# Minibinder design against a RelE/ParE family toxin

The binder covered a face of the target where β-strands are bordered by loops and short helical stretches. The target was a type II toxin-antitoxin system RelE/ParE family toxin from Chloroflexota, possibly a single domain of it.

Target sequence: MYELRFLDAALDDLKRLDKGVARRVISRLDWLSVNFELLTPESLTGVLSDFYKFRVGDYRVIYQTLPEERIIIVHAIGHRRDIYRNG

Starting 82-residue minibinder: QLDRILRRIRREILKNSSAAKTLRRFVRAALAVQGDPDGSGKLRRELRRAARRLYRIMSPALKFDDRERRIFEEALERIIDQ

In silico complex, binder last:
């Protein structure tokens, strides 16, 4: 299984969510970290090939994997309307 | 060659919050363009700006030589042009 870590900015994203949504996002990310090796998630291309999107209802999580270290690093969490346009 | 550069970047963001923040901005900008590929030039300008900033932070932080710089630049341009 993978260890779950958050960038500081992703922790800030998490704090801005409604408490129920934040709890649900964390629960789904814990599931992802346990099950990641059994999944074939679609990565982004090229230089972003280590990055993935993860859906939690109307919310999205952008994360990166470090397969050798077995670490998932959460980069961003946000509503699907906002996650891409806030950059 | 690119895989080696990407591994070095991954290790850098674990210990350098400025590098991590810059990479986050680049990734979000790239995803914005992918979600709206026929969209305004504004999204592509933001992506180009984020890529330049990422290059400026990572090149000295990882002490890229000339070959590594060119490989990284070309990879960034491919993302911007898609």
């Amino acid at each position: 299984m993978y260890e779950l870590r958050f960038l500081d900015a992703a922790l800030d994203d998490l704090k801005r969510l409604d408490k129920g949504v934040a709890r649900r996002v964390i629960s789904r990310l814990d599931w992802l970290s346990v099950n990641f090796e059994l999944l074939t998630p679609e990565s982004l291309t090229g230089v972003l090939s280590d990055f993935y999107k993860f859906r939690v209802g109307d919310y999205r999580v952008i994360y990166q994997t470090l397969p050798e270290e077995r670490i998932i690093i959460v980069h961003a969490i946000g509503h699907r309307r906002d996650i891409y346009r806030n950059g | 060659q690119l895989d080696r550069i990407l591994r070095r970047i991954r290790r850098e963001i674990l210990k350098n919050s400025s590098a991590a923040k810059t990479l986050r901005r680049f990734v979000r900008a790239a995803l914005a363009v992918q979600g709206d590929p026929d969209g305004s030039g504004k999204l592509r300008r933001e992506l180009r700006r984020a890529a330049r900033r990422l290059y400026r932070i990572m090149s000295p932080a990882l002490k890229f030589d000339d070959r590594e710089r060119r490989i990284f630049e070309e990879a960034l341009e491919r993302i911007i042009d898609q």

Every structure and outcome here came from computation, and no affinity was measured. Each mutant changed binder residues in the incumbent, the best design up to that point, and its changes were carried forward only if it became the new incumbent.

## 1. A20→Q/R28→Y

Both changes were in binder helix 2. The starting design had no reliable pose, so the old residues had no assignable contacts. The mutant performed about equally in silico and was not kept. Q20 lay against target L7 and hydrogen-bonded to the D8 backbone, while Y28 met target A76, N86 and G87, without evident benefit.

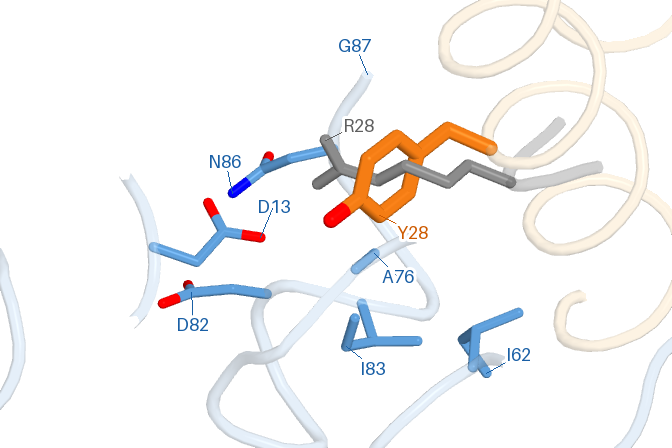
R28→Y near target A76, N86 and G87, with the old side chain gray, the new one orange and target residues blue. Each close-up shows one of several predicted models, with close polar atoms joined by dashes; some don't hold up in repeat predictions, and the text doesn't count them.

## 2. R11→Q/R28→E

Two arginines with unknown partners, in helices 1 and 2, became neutral and acidic respectively. The mutant underperformed in silico. Its placement remained uncertain, so no contact could explain the loss.

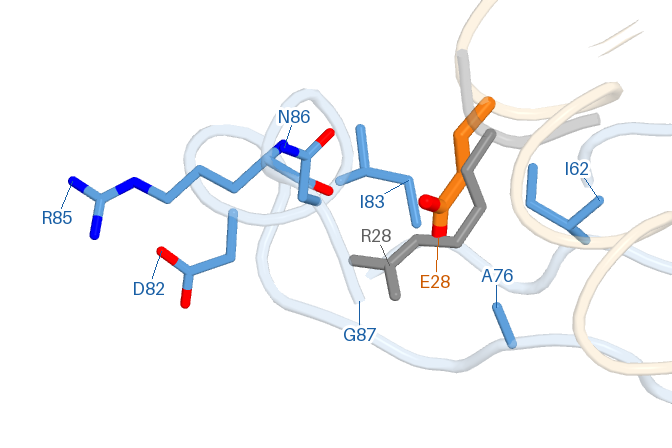
R28→E near target A76, D82 and R85.

## 3. R7→P/R10→K/L23→I/I79→L

These changes spanned helices 1, 2 and 4 of the still unplaced binder. The modelled interface deteriorated, and no dependable pose emerged. Proline may have disturbed helix 1, but its effect was not isolated.

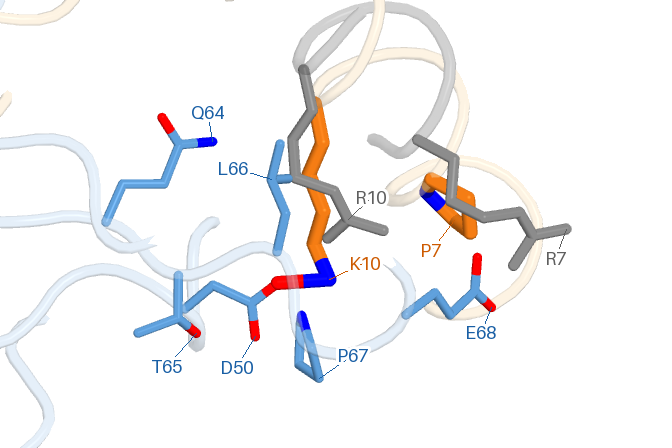
R10→K and R7→P near target D50, Q64 and L66.

## 4. F26→Y

This added a hydroxyl to a helix 2 ring whose partners were undefined. The result was a poorer predicted binder. With neither design reliably placed, the cause stayed unclear.

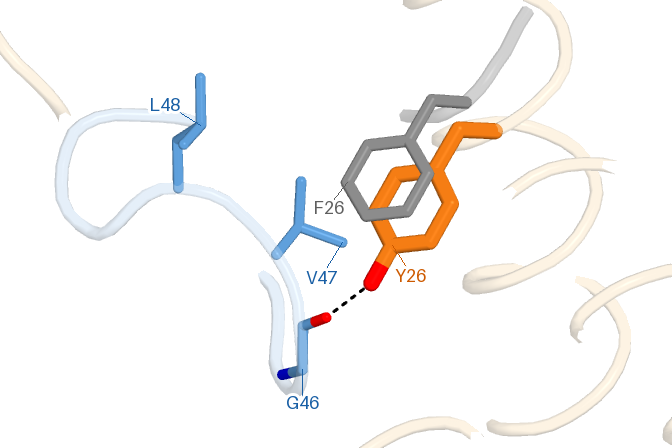
F26→Y near target G46, V47 and L48.

## 5. L31→G

A helix 2 leucine, also without established contacts, lost its side chain. This was predicted to diminish binding. The pose stayed unresolved; glycine may have cost both hydrophobic surface and helix stability.

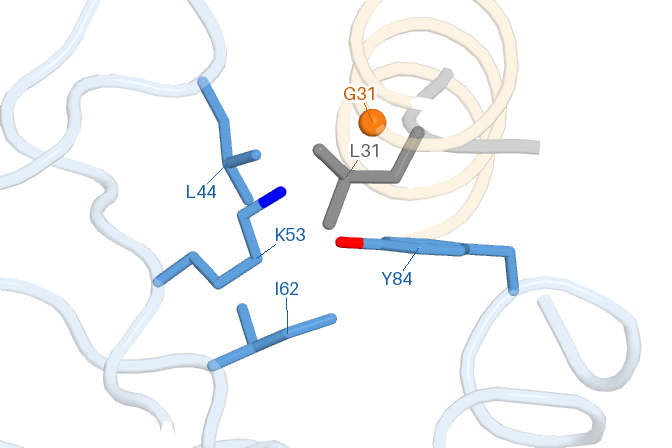
L31→G near target L44, I62 and Y84.

## 6. R10→A

A long, charged helix 1 residue with no known partners became alanine. The modelled interface improved greatly, and the mutant became the incumbent. The binder now had a defined pose, with A10 just grazing target Q64 and I73. Since alanine contributed so little contact, the gain probably came from removing bulk or charge that had kept helix 1 off the target's strands.

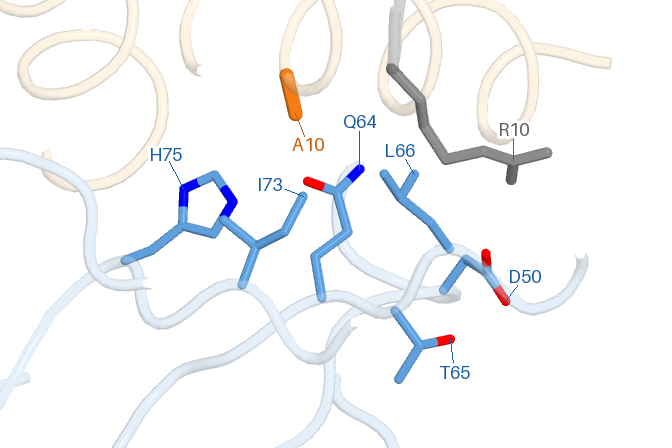
R10→A near target Q64, L66 and I73.

## 7. E46→R/I79→H

Binder E46, in helix 3, had hydrogen-bonded to target N86, and I79, in helix 4, had rested on target V47. The mutant outperformed the incumbent in silico and replaced it. R46 only brushed N86, whereas H79 covered target G46 as well as V47. Broader coverage of that loop may have helped, though the two changes were not separated.

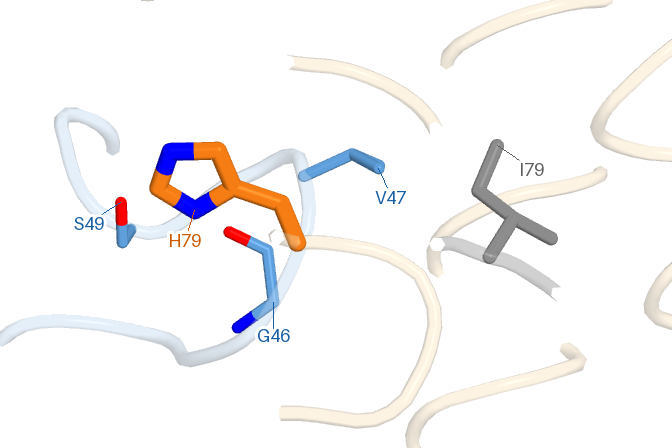
I79→H near target G46, V47 and S49, with the old binder overlaid on the new pose.

## 8. R28→L/A30→S/L31→V/K42→R

Binder R28 had hydrogen-bonded to the backbone of target I83 and R85. A30 had touched target L48, L31 had nestled against L48, I62 and Y84, and K42 had lacked a steady partner.

The mutant was a far poorer predicted binder. In a shifted pose, L28 and S30 made only faint contact, and R42 made none consistently. V31 met target L44, T45 and Y84 but not L48 or I62, suggesting that valine was too short for this hydrophobic patch.

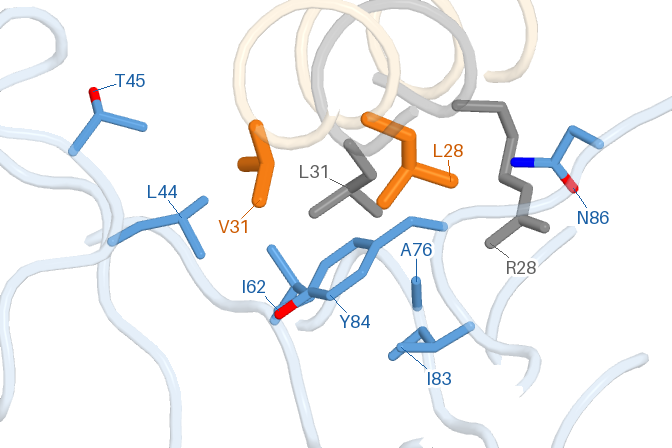
L31→V and R28→L near target L44, I62, A76 and Y84.

## 9. L23→K/R46→S

Binder L23 had leaned on target H75, and R46 had skimmed target N86. The modelled interface deteriorated sharply, leaving no credible pose. Burying a lysine charge against H75 could have been costly, but the loss of R46 may also have mattered.

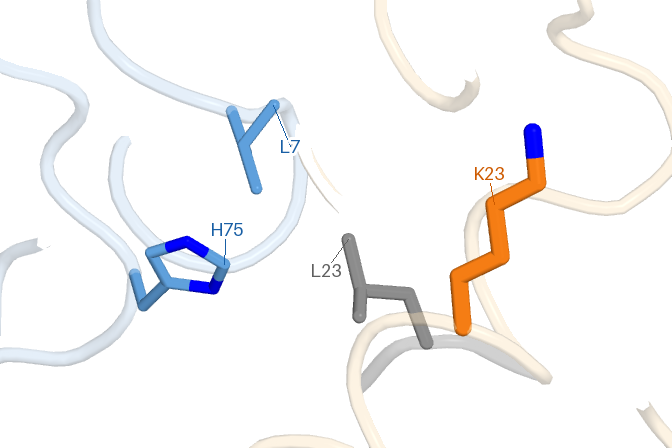
L23→K near target L7 and H75, overlaid on the incumbent's pose.

## 10. R11→K/R46→F

Binder R11 had lain along target L66 and formed a salt bridge with E69, while R46 had only just reached target N86. The mutant underperformed badly in silico and could not be placed reliably. The old contacts did little to explain this, since lysine kept the charge and R46 had touched so little.

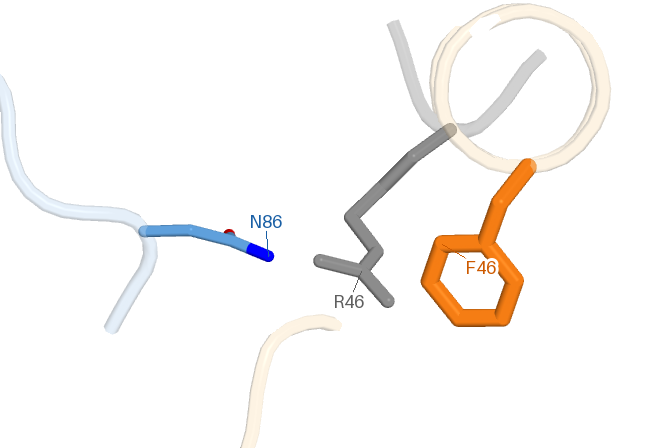
R46→F near target N86, overlaid on the incumbent's pose.

## 11. L6→A/R7→Y/L23→M/Q82→E

Binder L6 had contacted target F51 and made a backbone hydrogen bond to Q64. R7 had paired with target D50 and touched L66 and P67, L23 had met H75, and Q82 had grazed G46.

Together the changes were predicted to diminish binding. Y7 kept L66 and P67 but exchanged the salt bridge for a hydrogen bond to target E69. A6 retained only slight contact, M23 stayed on H75, and E82 had no steady partner. Weaker anchoring around target D50 and F51 was a plausible cause.

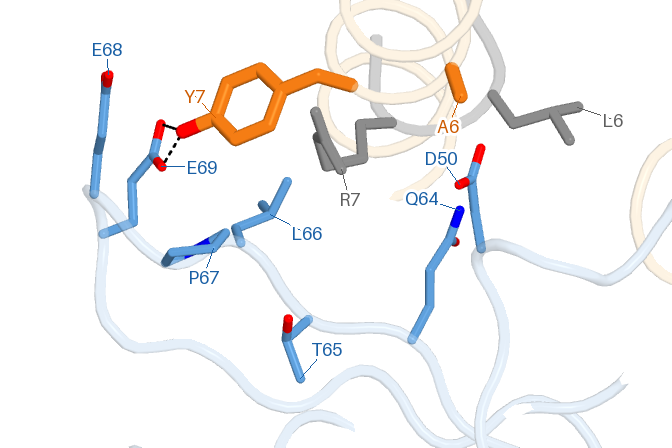
R7→Y and L6→A near target D50, Q64, L66 and E69.

## 12. L2→M/S17→I/F26→E/Q34→W

Binder L2 had touched target V47, S17 had brushed D8, and F26 had covered V47 and L48. Q34 had hydrogen-bonded to target T45 and adjoined Y84. This was a much poorer predicted binder, with no trustworthy pose. A charge facing the hydrophobic loop, or a bulky ring replacing the T45 hydrogen bonds, could each have contributed.

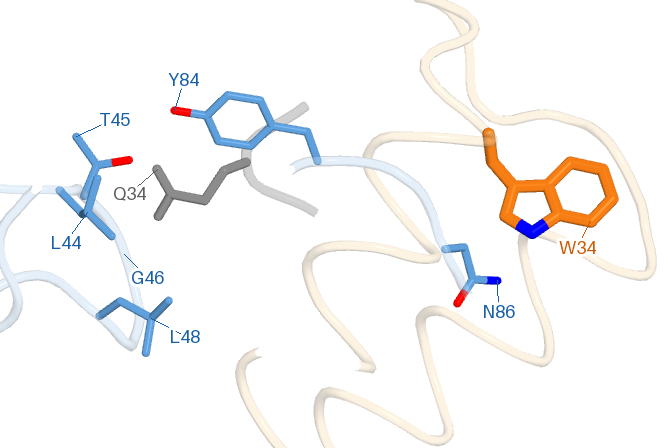
Q34→W near target T45 and Y84, overlaid on the incumbent's pose.

## 13. R7→Y/R11→I/F26→I/L31→M

The binder's two arginines had formed salt bridges with target D50 and E69. F26 had covered target V47 and L48, and L31 had met L48, I62 and Y84. The modelled interface deteriorated severely and lost its defined pose. Removing both charge pairs while reshaping two hydrophobic contacts was probably too disruptive.

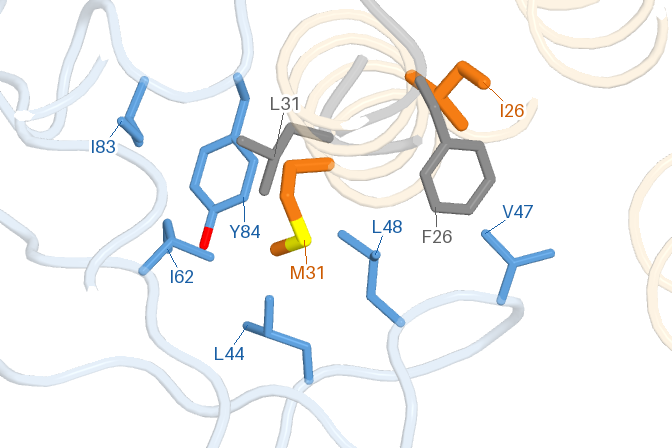
L31→M and F26→I near target V47, L48, I62 and Y84, overlaid on the incumbent's pose.

## 14. A10→T/L23→A

Binder A10 had lightly touched target Q64 and I73, and L23 had rested on H75. The mutant underperformed in silico. The pose moved, with T10 hydrogen-bonding to Q64 and contacting target L66, while A23 scarcely reached H75. The new bond apparently did not offset the lost leucine packing or the extra bulk at position 10.

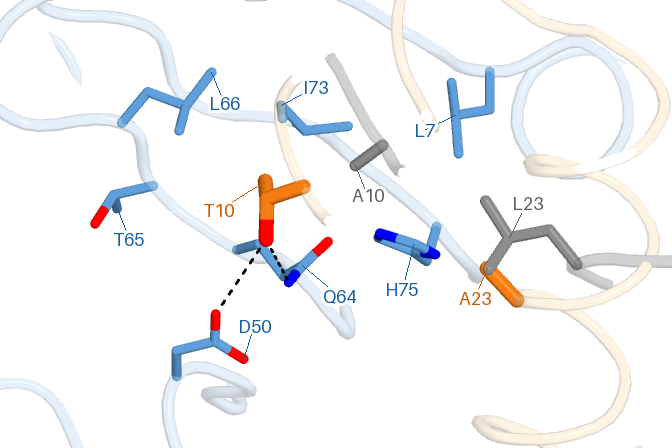
A10→T and L23→A near target Q64, L66 and H75.

## 15. L6→I/R11→E/R24→K/F26→P

Binder L6 had engaged target F51 and Q64, R11 had engaged L66 and E69, and F26 had covered V47 and L48. R24 had touched target A9, paired with D13 near the like-charged R16, and hydrogen-bonded to the H75 backbone.

The changes were predicted to diminish binding greatly, and no convincing pose remained. Likely liabilities included a glutamate facing target E69 and a proline within helix 2.

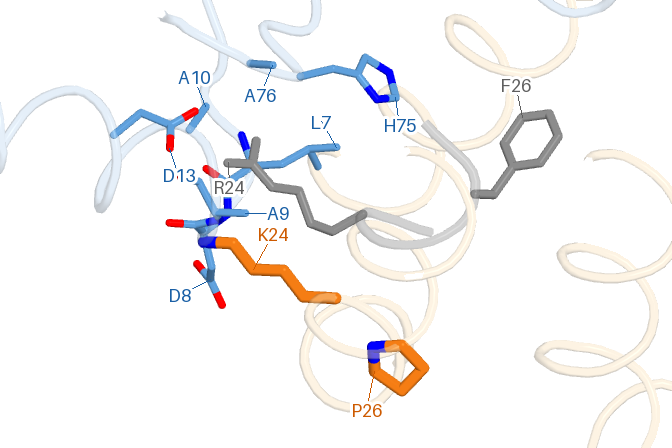
R24→K and F26→P near target A9, D13 and H75, overlaid on the incumbent's pose.

## 16. R11→K/R24→N/R28→K/H79→S

Binder R11 and R24 had formed salt bridges with target E69 and D13 respectively. R28 had bonded to the backbone of target I83 and R85, and H79 had covered G46 and V47.

The mutant fell far behind in silico. K11 paired with target E68 and E69, N24 kept the H75 backbone bond, K28 took over D13, and S79 bonded to the V47 backbone. These contacts did not readily explain the drop, although binder F26 lost target L48 and binder L6 lost its Q64 bond.

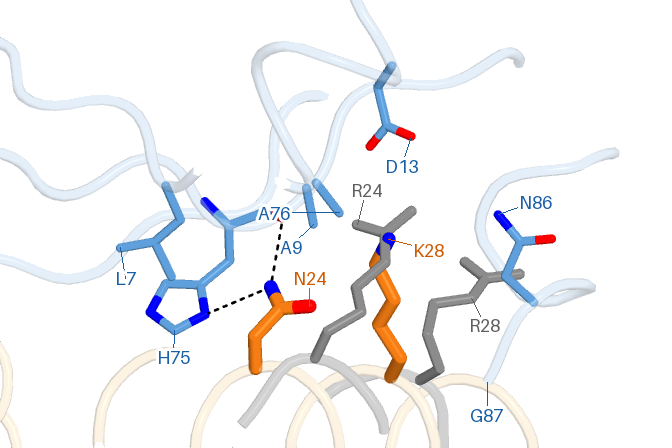
R24→N and R28→K near target L7, D13 and H75.

## 17. L6→R/R28→L/A30→S/G35→N

Binder L6 had engaged target F51 and Q64, and R28 had bonded to the I83 and R85 backbone. A30 had touched target L48, and G35 had grazed Y84.

The combination was predicted to boost binding and became the incumbent. In a shifted pose, R6 hydrogen-bonded to target S49 and the G46 backbone and lay along V47 and D50, while binder R7 lost its D50 salt bridge. L28 met target A76 and G87, N35 settled against Y84, and S30 only brushed L48.

R28→L and A30→S had also appeared in mutant 8. The opposite outcomes suggested that R6 or N35 helped here, or that V31 or R42 hurt there.

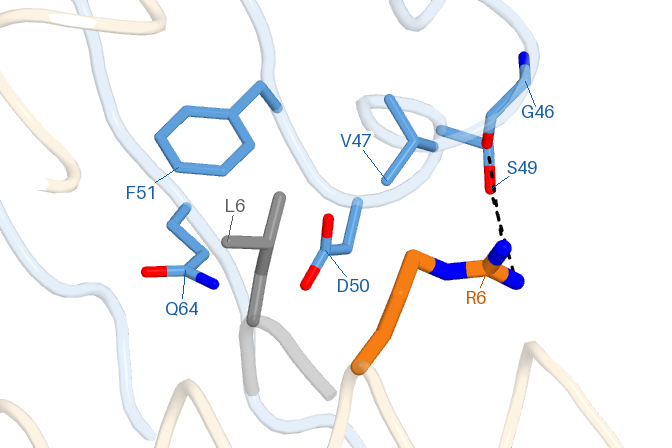
L6→R near target G46, V47, S49 and D50.

## What the predictions favored

Mutant 17 was the best design, far ahead of the start in silico and with a confidently predicted interface. It carried L6→R/R10→A/R28→L/A30→S/G35→N/E46→R/I79→H.

Final sequence: QLDRIRRRIAREILKNSSAAKTLRRFVLASLAVQNDPDGSGKLRRRLRRAARRLYRIMSPALKFDDRERRIFEEALERHIDQ

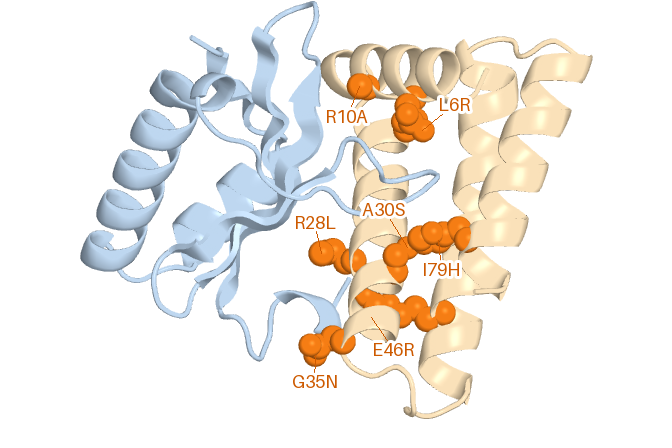
The final complex, with the target pale blue, the binder pale orange and side chains differing from the start as orange spheres.

The predictions favored a small residue at binder position 10, the only gain traced to a single change. They also favored broad, mostly hydrophobic coverage of target V47 and L48, supplied by binder L2, F26, F72, A75, L76 and H79. Binder L31 met target L44, I62 and Y84; L23 and V27 covered target F51; and I13 and L14 met target I73.

Around this core, the best model used arginines: R6 at the target's G46–D50 loop, R11 at target E68 and E69, and R24 at target D13 and the H75 backbone.

The predictions disfavored arginine at binder position 10, tyrosine at 26 and glycine at 31, the last two tested only in the starting design. Mutants that replaced L23 or R11, or put proline in a helix, also fared worse, though always alongside other changes.